# Tuning a nanobody against a DUF2442 protein

The target is a DUF2442 domain-containing protein from Bacillota.

Target sequence: MGKITEVILGDDYLVTVRFDNNHSVTINMKKKLHTARFSELRDKQVFNAAKTDGKSVHWPGGISIAISEIMEIVIK

Starting nanobody, numbered sequentially along the chain: EVQLVESGGGLVQPGRSLTLSCAASGFAVEEAFVGWYRQAPGKQRELVAAIKEDVIIQADSVKGRFTISRDNAKNSIYLQMNSLRPEDTALYYCAARLPGESGLYWGQGTQVTVSS

All structures and outcomes here are computed, so each verdict rests on a predicted interface and not on a measurement.

Trial 1. The prediction for F33Y/D54G/R97K is that binding deteriorates sharply. In the parent, here the starting nanobody, D54 of CDR2 makes a backbone-to-backbone hydrogen bond with target N28, while F33 and R97 have no steady contact. The variant cannot be placed reliably on the target. Glycine may loosen CDR2, but the three substitutions cannot be judged separately.

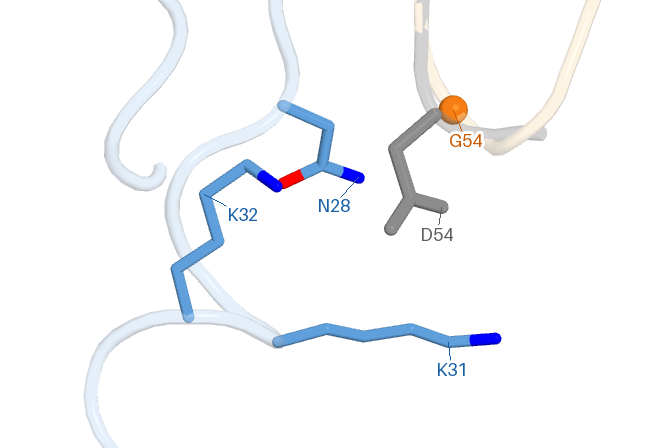
D54G near target N28, K31 and K32, with the old side chain in gray, the new residue in orange and target residues in blue. Throughout, dashed lines are the polar contacts of just the one model drawn; the text follows the consensus of the predictions, so the two can differ.

Trial 2. With F33R/V55A/R97P in place, the binder is predicted to underperform the parent. A55 still rests against target I73, as valine does, and binder I57 gains contact with target H23. R33 only grazes target V74 and I75, and position 97 stays unengaged. These contacts do not explain the loss, though alanine offers less nonpolar surface and proline may constrain CDR3.

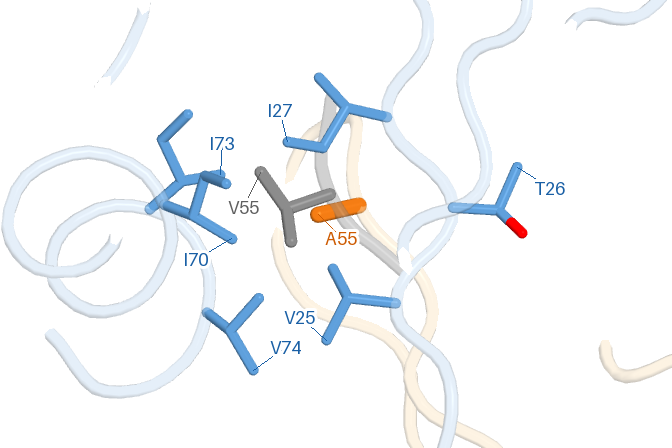
V55A among target V25, I27, I70, I73 and V74.

Trial 3. The I56N/Q58L/A59H variant shows essentially unchanged predicted binding, and the parent is kept. Binder positions 56 and 58 retain their backbone hydrogen bonds with target T26 and S24, which need no particular side chain. H59 lies against target H23, which alanine only brushes, and binder I57 also reaches H23, without net benefit.

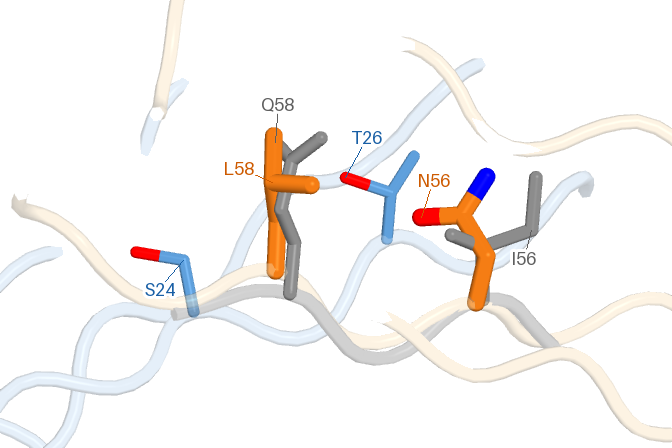
I56N/Q58L beside target S24 and T26.

Trial 4. For D54S/I56T/A59V, computed binding falls steeply. The parent pairs its backbone at 54 and 56 with target N28 and T26, whereas the variant has no dependable placement. Serine and threonine could in principle make the same bonds, so the cause is unclear. As in trial 1, replacement of D54 is one suspect.

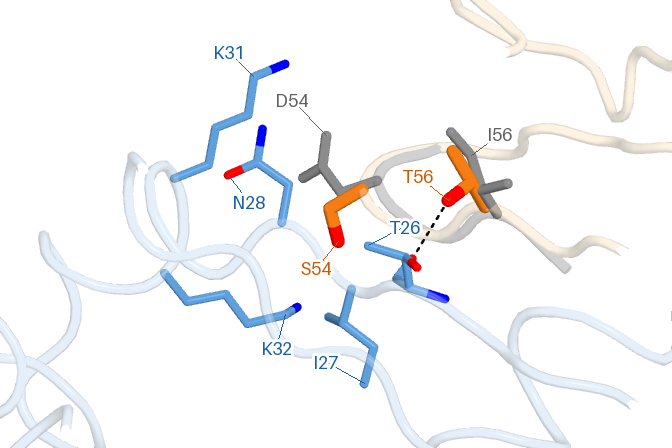
D54S/I56T near target T26, N28, K31 and K32.

Trial 5. Carrying K52L/Q58L, the binder is expected to fall far short of the parent. The parent's K52 leans on target I73 and its Q58 backbone pairs with target S24, but no convincing complex emerges for the variant. Because Q58L is tolerated in trial 3, albeit with different partners, K52L is the likelier cause.

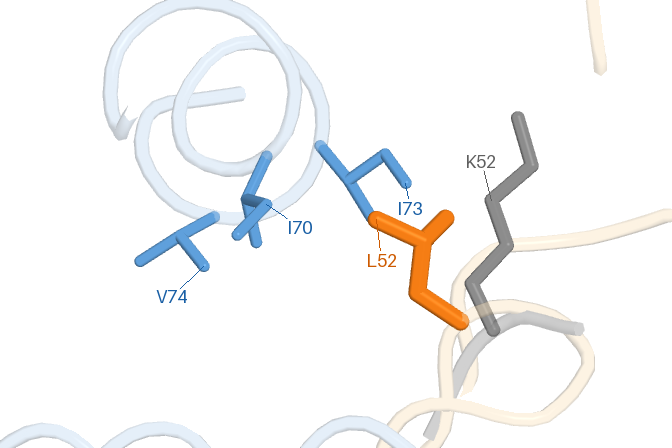
K52L, with the variant laid onto the parent's pose, near target I70, I73 and V74.

Trial 6. The D54W/V55Q variant shows greatly reduced predicted binding. The parent's D54 bonds to the backbone of target N28 and its V55 touches target I73, while the variant's position is uncertain. Glutamine brings a polar amide to a nonpolar contact, and tryptophan replaces a small acid with a bulky ring. Either could be harmful.

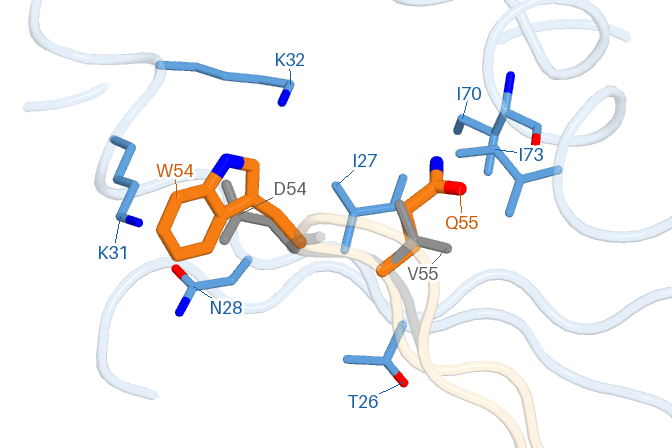
D54W/V55Q, overlaid on the parent's pose, near target I27, N28, K31, I70 and I73.

Trial 7. The result for F33K/V55Y/I56T is that modelled binding holds about steady, so the parent stays. Where V55 meets only target I73, tyrosine spans V25 and I27 on the target's strand and I70, I73 and V74 on its helix. K33 gains a hydrogen bond to the backbone of target V74, and T56 keeps the pairing with target T26. Position 55 thus faces a broad nonpolar patch, though more contacts need not mean a better design.

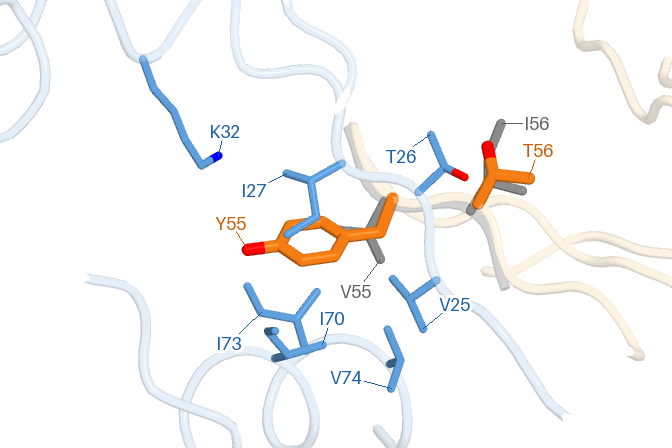
V55Y/I56T with target V25, T26, I27, I70, I73 and V74.

Trial 8. With V55Y/I56W/Q58T, the binder is predicted to trail the parent. Y55 reaches target V25, I27 and I73, W56 adds packing against target T26, and the backbone bonds at 56 and 58 persist. Binder I57 also meets target H23, and R97 bonds to the backbone of target K76. The gains leave the decline unexplained, although tyrosine covers less of the helix than in trial 7.

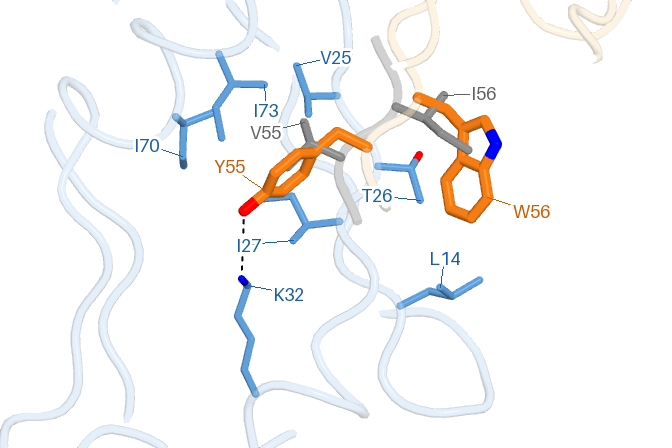
V55Y/I56W with target V25, T26, I27, I70 and I73.

Trial 9. The K52F/I56S/R97A variant shows much weaker computed binding. It has no reliable placement in which to check the parent's contacts, K52 with target I73 and I56 with target T26. This second large loss involving K52 suggests that a branched or aromatic side chain fits poorly there, but the other substitutions may contribute.

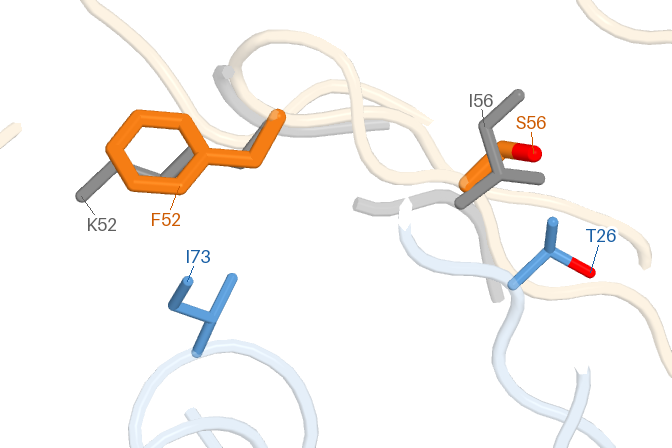
K52F/I56S, superposed on the parent's pose, near target T26 and I73.

Trial 10. For F33G/I56R/A59F, predicted binding deteriorates severely. In the parent, F33 has no steady partner, I56 pairs with target T26, and A59 brushes target N22 and H23. The variant yields no trustworthy complex. Glycine may destabilize CDR1, or the larger residues may crowd CDR2, but the contacts cannot distinguish these possibilities.

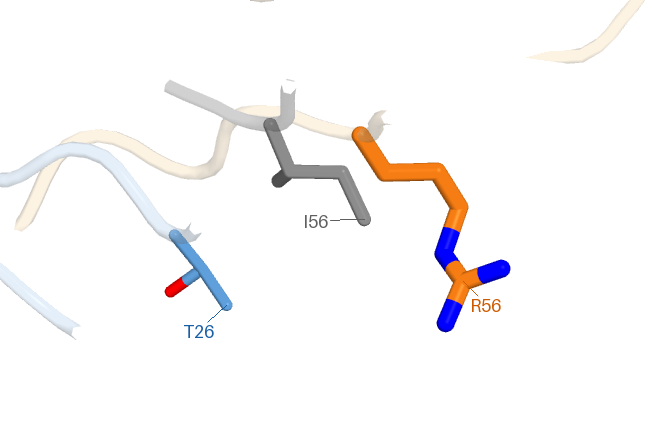
I56R beside target T26.

Trial 11. With D54L/V55N/Q58L in place, the binder is expected to do far worse than the parent. Its placement is too uncertain to confirm either the backbone bonds to target N28 and S24 or the packing against target I73. As in trial 6, loss of D54 accompanies an amide at 55, which plausibly suits the nonpolar patch poorly.

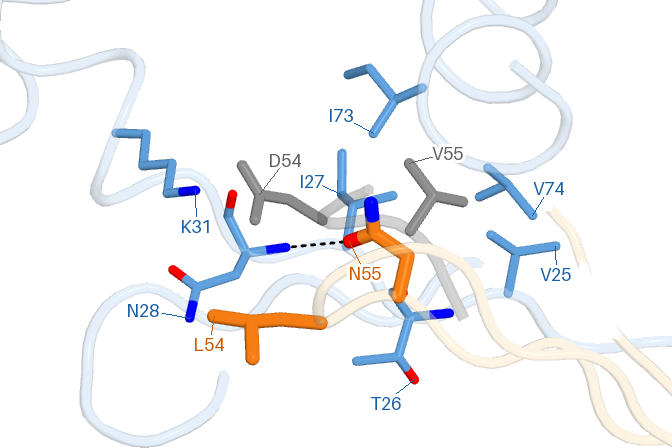
D54L/V55N near target V25, I27, N28, K31 and I73.

Trial 12. The A28T/V55I/I56L variant shows improved predicted binding and becomes the parent. I55 settles against target I27 and I70 in place of I73, bridging strand and helix. L56 keeps the backbone bond with target T26, and binder position 28 remains unengaged. In the framework, Y37 gains a hydrogen bond to the backbone of target I73 and contact with K76. Binder L47 also meets target I73, while D60 loses its packing against target R18. Isoleucine's extra reach is a plausible cause, though it is not tested alone.

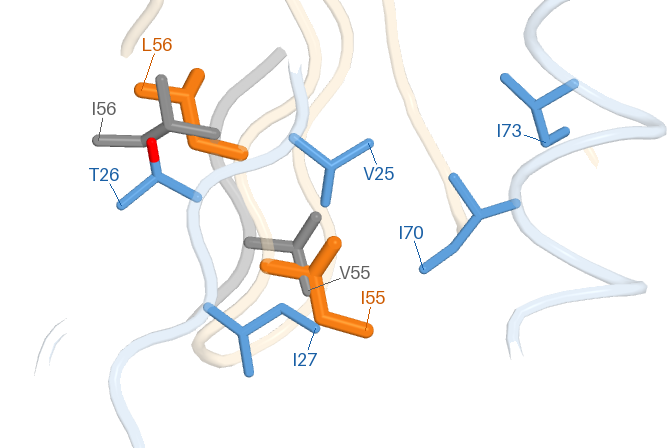
V55I/I56L with target V25, T26, I27, I70 and I73.

Trial 13. The prediction for L56I/L104P is that binding improves, and both substitutions carry forward. The restored I56 pairs with target T26 just as leucine does, while P104 gives up leucine's contact with target K76. Binder Y37 also leaves K76 and moves its hydrogen bond from target I73 to V74. Binder F33 likewise shifts from I73 to V74, and L47 gains target I75. The binder seems to sit differently against the helix, an effect that either substitution could produce.

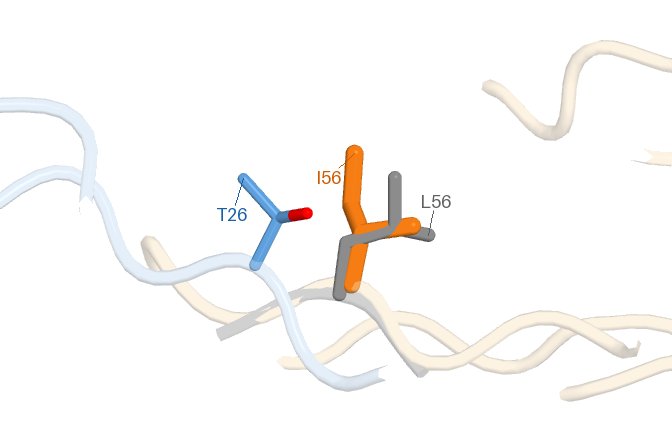
L56I beside target T26.

Trial 14. With K52M/R97K/L98F, the binder is predicted to outbind the parent and replaces it. K97 keeps arginine's packing against target I73 but drops its hydrogen bonds to the backbone of target I73 and K76, and binder F33 regains I73. Positions 52 and 98 have no steady contact before or after, so K52 is replaced in a different setting from trials 5 and 9. The gain may reflect loop shape or helix packing, as the contacts alone do not account for it.

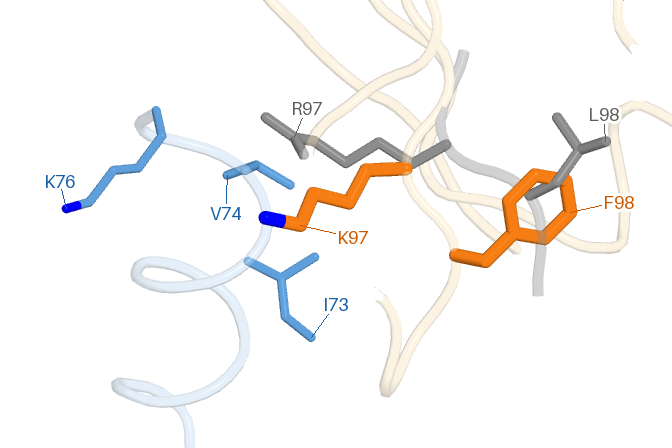
R97K/L98F near target I73, V74 and K76.

Trial 15. The I55V/K97R/F98P variant shows sharply reduced modelled binding. V55 keeps target I27 but loses I70, and R97 trades packing on target I73 for a hydrogen bond to its backbone. Binder F33, Y37 and L47 lose their respective contacts with target I70, V74 and I75. New contacts, from M52 to target I73, D54 to target K32 and D60 to the backbone of target S24, do not compensate. A looser hold on the helix is the likely explanation.

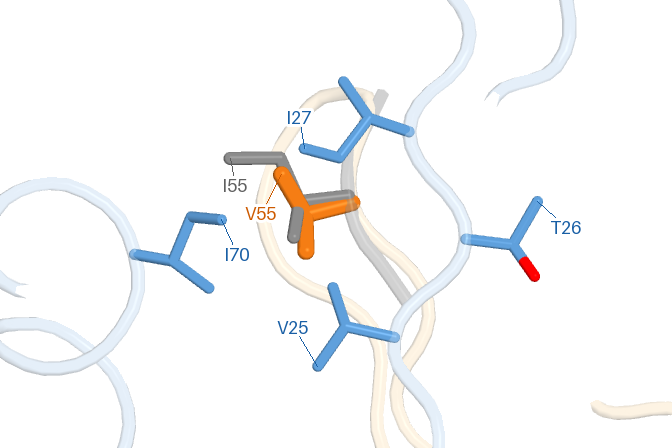
I55V with target V25, T26, I27 and I70.

Trial 16. For D54G/I55V, computed binding declines. G54 preserves the backbone bond with target N28 but loses aspartate's packing there and its salt bridge to target K31, which binder E53 takes up. V55 only skims the patch where isoleucine presses against target I27 and I70. Both substitutions remove side-chain contacts, suggesting that backbone pairing is only part of what these positions supply.

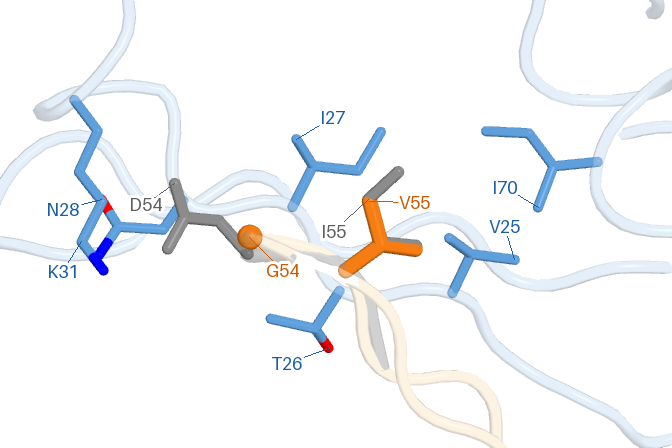
D54G/I55V near target I27, N28, K31 and I70.

Trial 17. With I57V/Q58T in place, the binder is expected to roughly match the parent, which is retained. The shorter V57 loses target I70 but still touches target V25, M71 and V74, and T58 maintains the backbone bond with target S24. Position 57 appears to tolerate a small trim that preserves its nonpolar character.

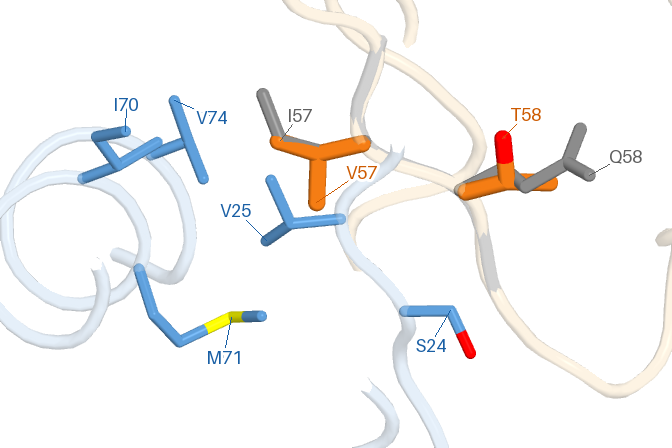
I57V/Q58T with target S24, V25, I70, M71 and V74.

Trial 18. The I55N/Q58F/A59Y variant shows far poorer predicted binding. In the parent, I55 contacts target I27 and I70, Q58 pairs with target S24, and A59 rests on target H23. The variant has no credible placement. An amide facing the nonpolar patch is again suspect, although the two new aromatic rings may also interfere.

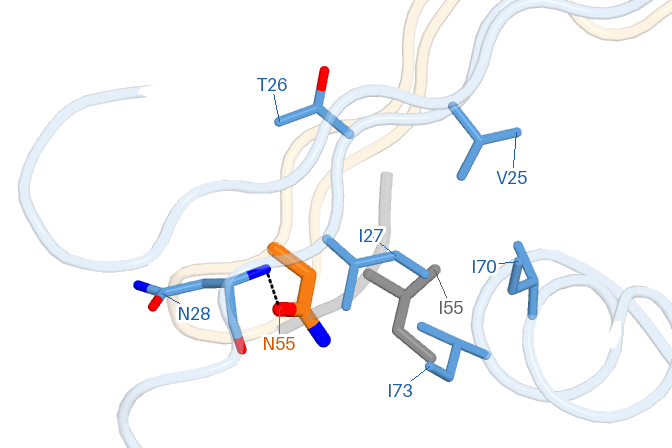
I55N near target V25, I27, I70 and I73.

The best design comes from trial 14 and is predicted to bind far better than the starting nanobody, with a confidently modelled interface. It carries A28T/K52M/V55I/R97K/L98F/L104P.

Final sequence: EVQLVESGGGLVQPGRSLTLSCAASGFTVEEAFVGWYRQAPGKQRELVAAIMEDIIIQADSVKGRFTISRDNAKNSIYLQMNSLRPEDTALYYCAAKFPGESGPYWGQGTQVTVSS

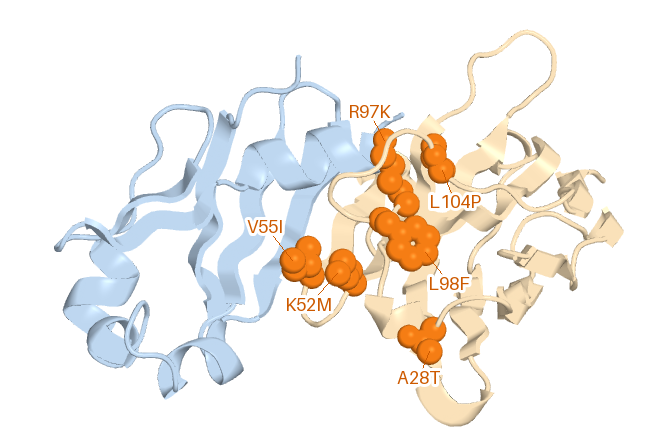
The whole final complex, with the target in pale blue, the binder in pale orange and side chains that differ from the start as orange spheres.

The predictions favor a binder that pairs with the target's strand while covering the neighboring helix. Binder positions 54, 56, 58 and 60 make backbone hydrogen bonds with target N28, T26, S24 and N22. Positions 56 and 58 accept several side chains, whereas aspartates at 54 and 60 add salt bridges to target K31 and R18. Nonpolar residues suit 55 and 57: isoleucine at 55 reaches target I27 and I70, and isoleucine or valine at 57 covers target V25, M71 and V74. Binder F33, Y37, L47 and K97 complete the hold on the helix, and L47 and A59 meet target H23.

The predictions disfavor replacing D54, putting a smaller residue or an amide at 55, leucine or phenylalanine at 52, and proline at 97 or 98, although each was tried only alongside other substitutions. They give no consistent reward for extra bulk or extra contacts, and appear to favor a close nonpolar fit beside an intact backbone pairing.